# Swapping residues in a nanobody against an Xre family antitoxin

The target is an Xre family protein, the antitoxin component of a toxin-antitoxin system.

Target sequence: MTNTKLLREKIEASGLKLAYIASQLWISPKALTMKIENQTQFKAAEIKRLSEILGIETAEEREQIFLS

Starting nanobody binder, numbered sequentially along the chain: QVQLQESGGGLVQAGGSLRLSCAASGGTFSLYTMAWFRQAPGKAREFAAGILSLIDSTDYEDSVKGRFTISRDNAKNTMYLQMNSLKPEDTAVYYCAAVRGAYGNLRSPNVPYKYWGKGTQVTVSS

The predicted pose of the binder on its target:
């Protein structure tokens, strides 16, 4: 389960647009929103890429956001 | 645990060129957004040039645009600042800085650069 609050905080702090993030994950902005809101799940490759984009550095931080 | 070391500073005449280097150790270099800042005597440190993690998009402070070029070589874990058409106003200590992740505005004071070099002096005489 994704921690929606923490993930949105990370996205806001980056100043990146959702459309840009979605393009980097090869999904639509709507698909990204559904994953952020736990309506669908992130794939492992998406978690890896999103972590690189947002500067999520440690396994602990990644677990806190994506395996809550 | 990223360590940054600047080199390539020195004294140069106005109109001349210098190339600064920032060697990095302790991390996966391409995952870091990096920047050059400069601080003239008696002034606040200011953003000069930045390069975004992953895709290497760049941005520049208006006063250096067209004269300075930031680049990096991921194989050597080194960022560069090519400085051409130097002016006395470019005299400053130049610092490299790094943070993991991508940011929508490289020039923003809100980019949380975490790792900093000790700086290298650039002096441009008239």
């Amino acid at each position: 389960m994704t921690n929606t609050k923490l993930l949105r905080e990370k996205i806001e702090a980056s100043g990146l647009k959702l459309a840009y993030i979605a393009s980097q994950l090869w999904i639509s902005p709507k698909a990204l929103t559904m994953k952020i809101e736990n309506q669908t799940q992130f794939k492992a490759a998406e978690i890896k890429r999103l972590s690189e984009i947002l500067g999520i550095e440690t396994a602990e931080e990644r677990e806190q956001i994506f395996l809550s | 645990q990223v360590q940054l070391q600047e080199s390539g500073g020195g004294l140069v005449q106005a109109g001349g060129s210098l190339r600064l280097s920032c060697a990095a150790s302790g991390g996966t270099f391409s995952l870091y957004t990096m920047a050059w800042f400069r601080q003239a005597p008696g002034k606040a440190r200011e953003f000069a040039a930045g390069i975004l993690s992953l895709i290497d998009s760049t941005d520049y402070e208006d006063s250096v645009k067209g004269r300075f070029t930031i680049s990096r070589d991921n194989a050597k874990n080194t960022m560069y600042l090519q400085m051409n058409s130097l002016k006395p106003e470019d005299t400053a200590v130049y610092y490299c800085a790094a943070v993991r992740g991508a940011y929508g505005n490289l020039r923003s004071p809100n980019v949380p650069y975490k790792y900093w070099g000790k700086g290298t002096q650039v002096t441009v005489s008239s």

All structures and binding outcomes here are computer predictions, not measurements.

## Trial 1: L31F + Y103E

In the starting binder, L31 of CDR1 lay against target E52, and Y103 of CDR3 against target S14. Under L31F + Y103E, predicted affinity went down, and the starting binder stayed the working design. The variant could not be placed reliably on the target. A bulkier ring at 31 or a new charge at 103 may have disturbed the fit, but the two effects could not be separated.

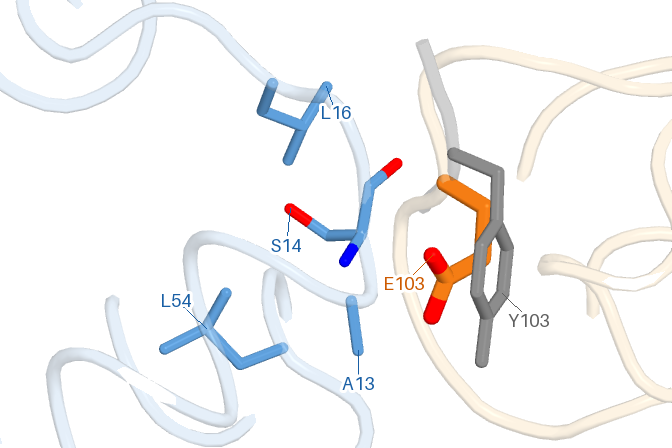
Y103E is shown near target A13, S14, L16 and L54 with the variant laid onto the earlier pose (old side chain gray, new one orange, target blue). These views use one predicted model apiece and draw its polar contacts as dashes; the discussion ignores those that don't recur across predictions.

## Trial 2: S108F

Binder S108, in CDR3, had no lasting contact with the target. S108F favored predicted binding and was carried forward. The phenylalanine made no stable contact either, but the interface shifted. Binder L54 moved from target E52 to Y20, and binder I55 met target L16. Binder A102 traded its packing on target I53 for S14, which binder Y103 left. Any benefit was presumably indirect.

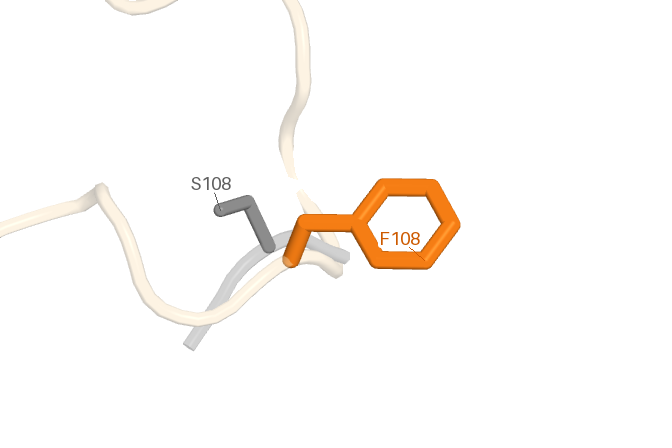
S108F is shown with the old binder laid onto the new pose and no target residue close enough to draw.

## Trial 3: Y32F

Binder Y32, in CDR1, also lacked a consistent target contact. As for Y32F, the binder ended up with better predicted binding, and the swap joined the working design. The ring, now without its hydroxyl, still held no steady contact, so the contacts left the gain unexplained.

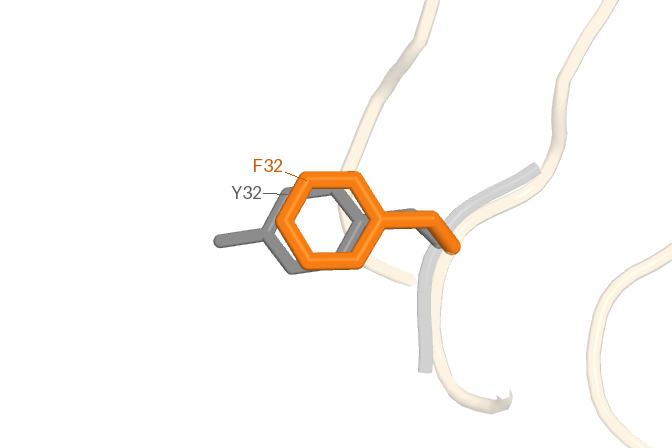
Y32F is shown with no target residue within drawing range.

## Trial 4: S30G

Binder S30, another CDR1 residue, did not engage the target consistently. Under S30G, modelled affinity fell, and the serine stayed. The glycine made no lasting contact either. Glycine allows a backbone more shapes, which may not have suited the loop as it then stood.

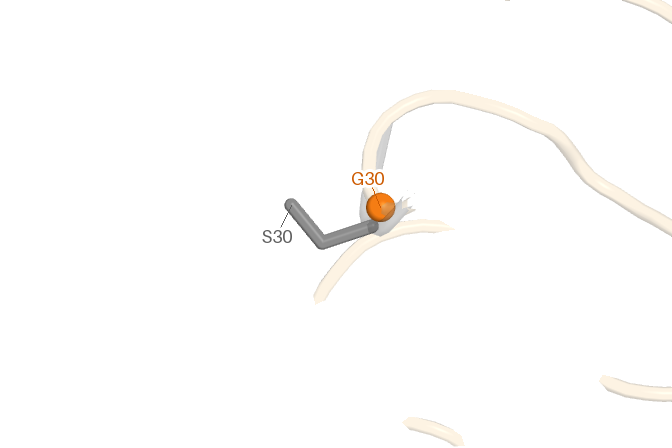
S30G is shown without target residues, none being near enough.

## Trial 5: S53T

Binder S53, in CDR2, only grazed target L16. S53T favored computed binding and entered the working design. The threonine kept no regular contact with the target. Its branched side chain might have steadied CDR2, though the contacts offered no evidence for this.

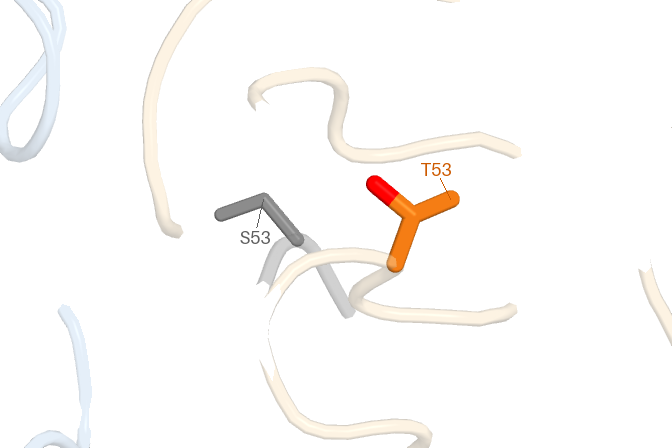
S53T is shown with no target residue nearby to draw.

## Trial 6: R100Q

Binder R100, in CDR3, rested against target E57 and formed a salt bridge with it. With R100Q, the binder was predicted to bind worse, so the arginine was kept. The glutamine only brushed target E52, G55 and E57. Shorter and uncharged, it could not replace the ion pair, which probably explained the loss.

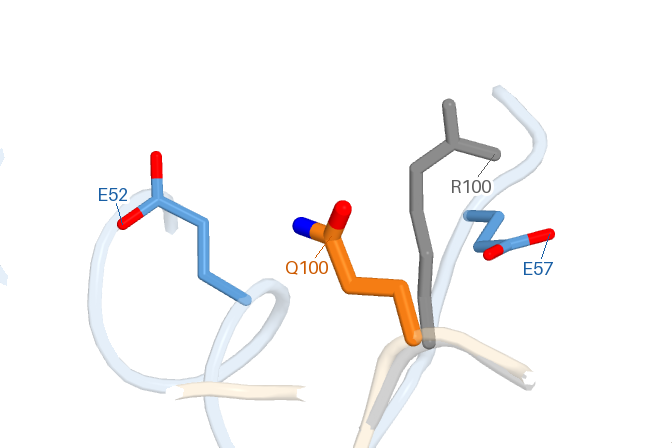
R100Q is shown beside target E52 and E57.

## Trial 7: I55M

Binder I55, in CDR2, sat against target L16 and Y20. Under I55M, predicted affinity dropped sharply, and the swap was discarded. The methionine still reached L16 but lost Y20. Both side chains are hydrophobic, so shape likely mattered: compact, branched isoleucine seemed to span the two target residues better than a flexible, unbranched chain.

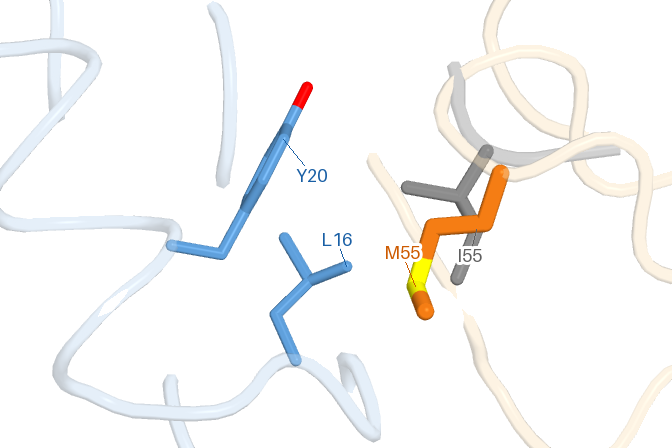
I55M is shown with target L16 and Y20.

## Trial 8: G104N

Binder G104, in CDR3, formed backbone-to-backbone hydrogen bonds with target A13 and S14. G104N strongly disfavored predicted binding, and the glycine stayed. The asparagine preserved those bonds and even added packing against target A13, S14 and G15. More contact was therefore no guarantee of a better design. Where two backbones met so closely, a side chain may have crowded the site or strained the loop.

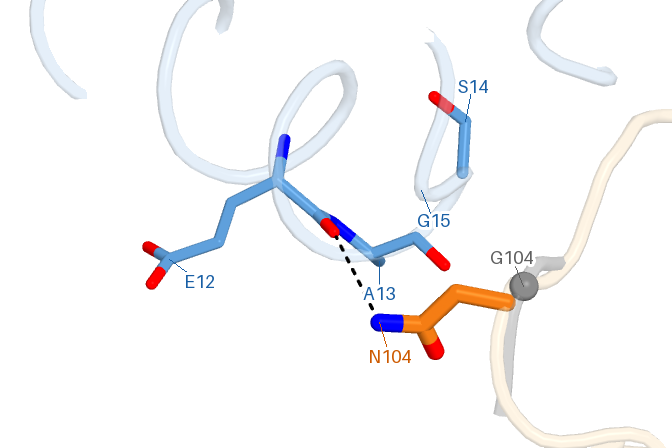
G104N is shown alongside target E12, A13, S14 and G15.

## Trial 9: F29D + S30G

Neither F29 nor S30 in the binder's CDR1 had a persistent target contact. As for F29D + S30G, the binder came out with better modelled binding, and both swaps were carried forward. D29 and G30 each skimmed target E52. More tellingly, binder F32 now packed against target E52 and I53, while binder L54 lost its firm contact with target Y20.

The pair may have reshaped CDR1 so that the ring could settle on the target helix. S30G alone had been unfavorable in trial 4, so its effect may have depended on its surroundings. F29D was never tried alone.

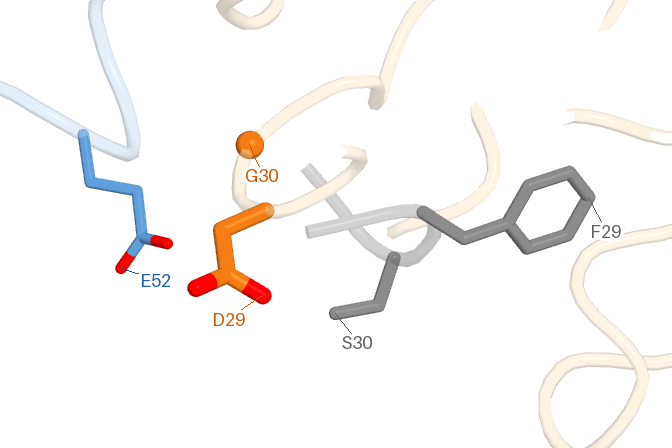
F29D + S30G is shown near target E52, with the old binder laid onto the new pose.

## Trial 10: D29E + F32S

Binder D29 lightly touched target E52, and binder F32 lay against target E52 and I53. Under D29E + F32S, computed affinity declined, and the working design was unchanged. E29 grazed E52 much as the aspartate had, but S32 held no stable contact. Losing the ring's broad nonpolar surface was the likelier cause, although the swaps were not separated.

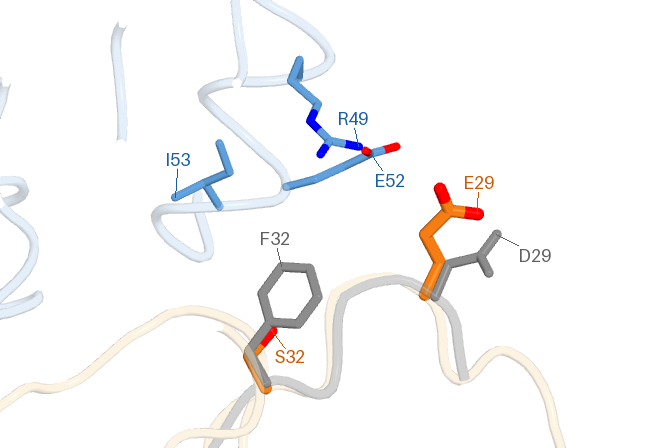
D29E + F32S is shown with target R49, E52 and I53.

## Trial 11: F108S

Binder F108 had no lasting target contact, and this swap restored the original serine. F108S had a neutral influence on predicted binding, so the working design retained F108. The serine made no steady contact either. Whatever the phenylalanine contributed in trial 2 apparently mattered little after the intervening swaps.

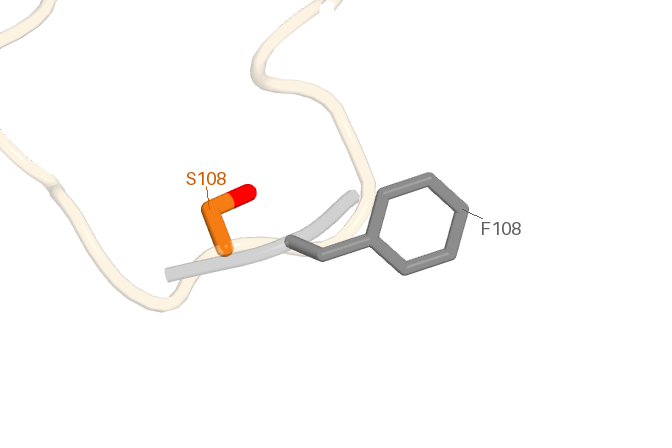
F108S is shown with the old binder laid onto the new pose and no target residue in drawing range.

## Trial 12: L54M + I55W

In CDR2, binder L54 made glancing contacts with target L16, Y20, R49 and I53, while binder I55 packed against target L16 and Y20. With L54M + I55W, the binder was expected to bind far worse, and neither swap was kept. No dependable pose emerged. Tryptophan may have been too large for the site that isoleucine filled, but this trial alone could not assign the blame.

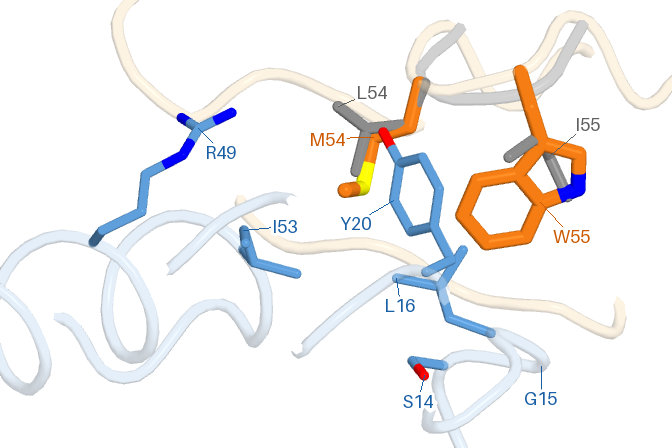
L54M + I55W is laid onto the earlier pose, among target S14, G15, L16, Y20, R49 and I53.

## Trial 13: G101N

Binder G101, in CDR3, skimmed the target stretch of E52, I53, L54 and G55. Under G101N, predicted affinity fell steeply, and the glycine was retained. The variant had no convincing placement on the target. The loop probably passed too close to the end of the target helix to fit a side chain, or needed a backbone shape that glycine adopts more easily.

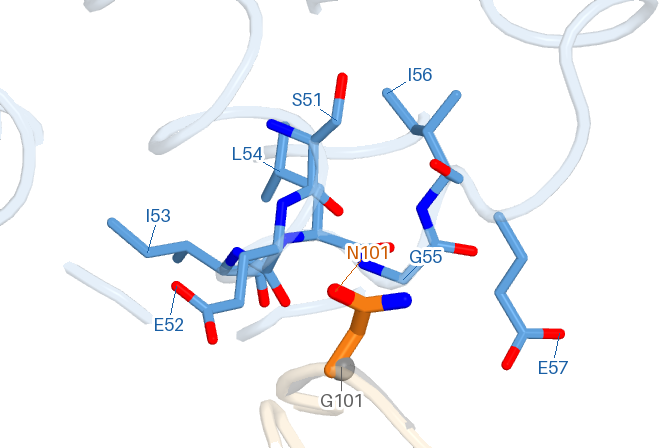
G101N is laid onto the earlier pose, beside target residues S51 through E57.

## Trial 14: L52I

Binder L52, in CDR2, lightly touched target S14 and L16. L52I disfavored modelled binding and was dropped. The isoleucine still brushed S14 but no longer reached L16. Moving the branch closer to the backbone may have cost a small hydrophobic contact.

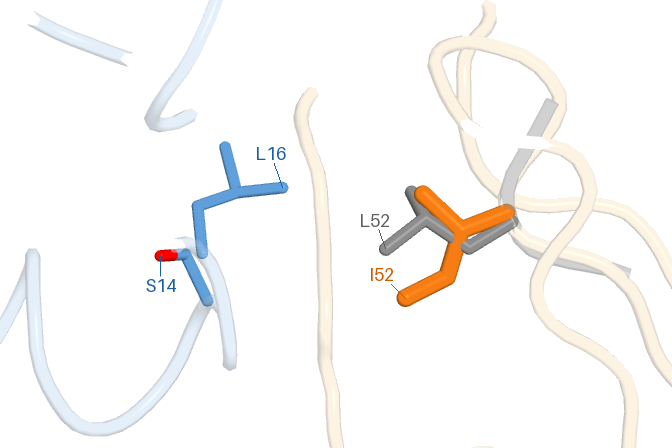
L52I is shown next to target S14 and L16.

## Trial 15: L54M + N110G

Binder L54 grazed target L16, Y20, R49 and I53, whereas binder N110, in CDR3, had no regular contact. As for L54M + N110G, the binder was predicted to bind about as well as before, and the working design stood. M54 packed against target Y20, Q24 and I53 and made a hydrogen bond to Y20 through its backbone, while G110 formed no lasting contact. The added contacts brought no net gain. Methionine's apparent tolerance here pointed to I55W as the main problem in trial 12.

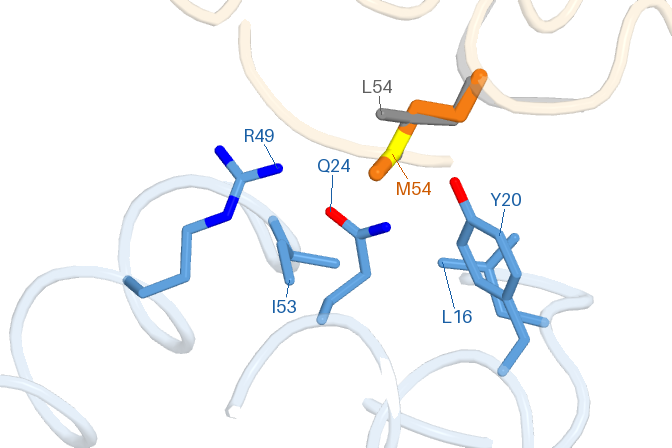
L54M is shown with target L16, Y20, Q24, R49 and I53.

## Trial 16: F32T + L52E

Binder F32 rested on target E52 and I53, and binder L52 brushed target S14 and L16. Under F32T + L52E, computed affinity dropped heavily, and both swaps were discarded. The variant found no reliable pose. It had lost an aromatic ring and gained a charge near hydrophobic target L16, and either change could have been costly.

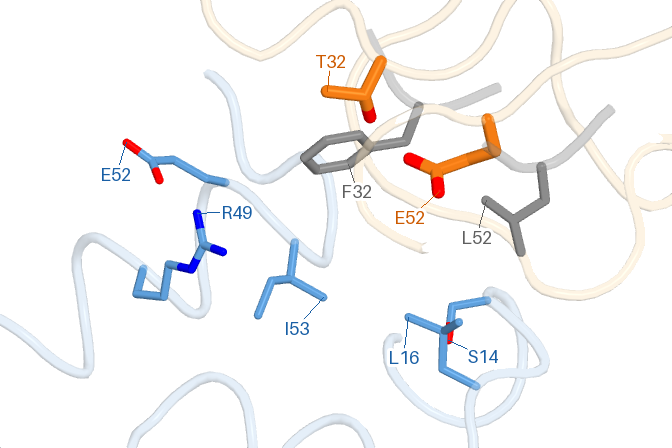
F32T + L52E is shown with target S14, L16, R49, E52 and I53.

## Trial 17: Y115F

Binder Y115, in CDR3, made only slight contact with target E57. Y115F left predicted binding essentially unchanged and was not adopted. The phenylalanine had no steady target contact, suggesting that the hydroxyl and its brush with E57 had contributed little.

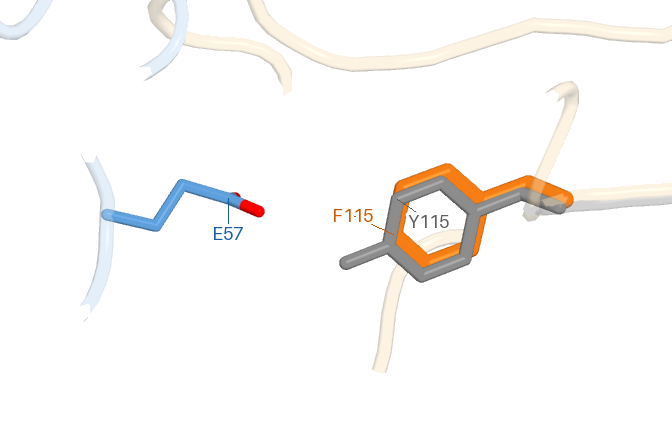
Y115F is shown near target E57.

## Trial 18: F32L

The ring of binder F32 packed against target E52 and I53. With F32L, the binder ended up with much weaker predicted binding, so F32 stayed. The leucine held I53 but lost E52. Elsewhere, binder L54 regained its packing on target Y20, and binder K114 formed a salt bridge with target E57, yet these did not compensate. Hydrophobicity alone seemed insufficient at 32, where a flat ring could cover both target residues.

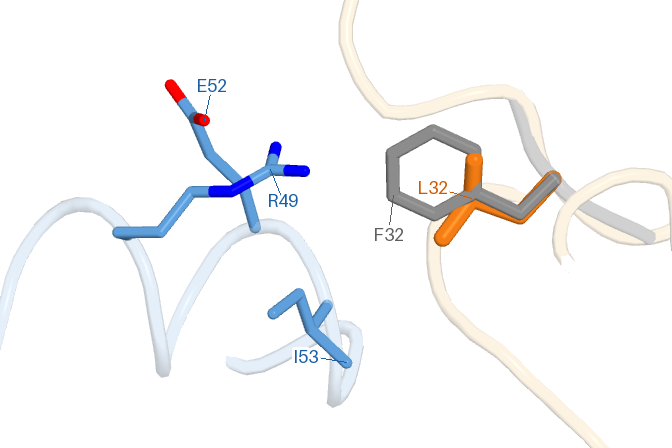
F32L is shown with target R49, E52 and I53.

## Trial 19: G101Q

Binder G101 lay in light contact with target E52, I53, L54 and G55. Under G101Q, modelled affinity went down sharply, and the working design kept its glycine. As with asparagine, no trustworthy pose emerged. Two amides of different lengths had fared similarly, supporting the idea that this position needed glycine's small size or backbone freedom.

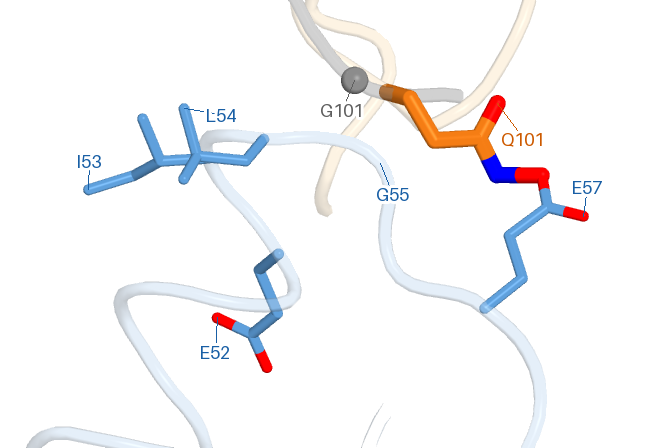
G101Q is laid onto the earlier pose, beside target E52, I53, L54, G55 and E57.

## The best design and what the target wants

The best design was the one reached in trial 9, carrying F29D + S30G + Y32F + S53T + S108F. It was predicted to bind far better than the starting binder, with a confidently modelled interface.

Final sequence: QVQLQESGGGLVQAGGSLRLSCAASGGTDGLFTMAWFRQAPGKAREFAAGILTLIDSTDYEDSVKGRFTISRDNAKNTMYLQMNSLKPEDTAVYYCAAVRGAYGNLRFPNVPYKYWGKGTQVTVSS

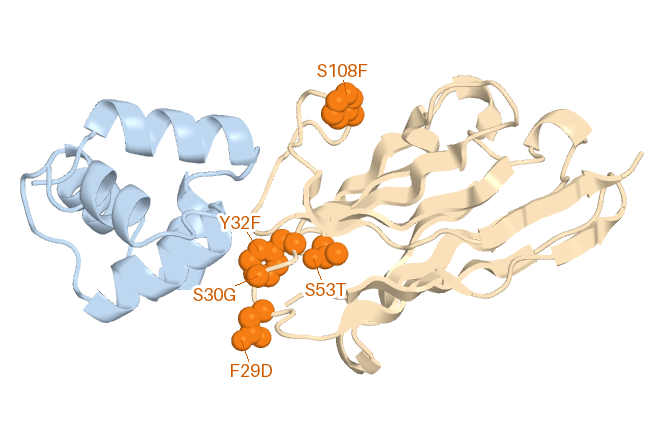
The final complex is shown with the target pale blue, the binder pale orange and the side chains that differ from the start as orange spheres.

Five binder positions carried the interface. The predictions favored phenylalanine at 32, covering target E52 and I53, and isoleucine at 55, spanning target L16 and Y20. They favored arginine at 100 for its salt bridge to target E57, and glycine at 104, whose backbone bonded to target A13 and S14. Between them, the small A102, which was never varied, packed against target S14 and L16 and made a backbone hydrogen bond with target I53.

Around this core, the predictions favored binder G101, L52 and T53, along with D29 and G30 as a pair. Binder positions 54, 108, 110 and 115 appeared more forgiving, within the few swaps tried.

The predictions argued against adding side chains at binder 101 or 104, removing the charge at 100, giving up the ring at 32, or placing a longer or bulkier residue at 55. Overall, they favored a close backbone approach by CDR3, flanked by well-fitted hydrophobic side chains, over simply adding contacts.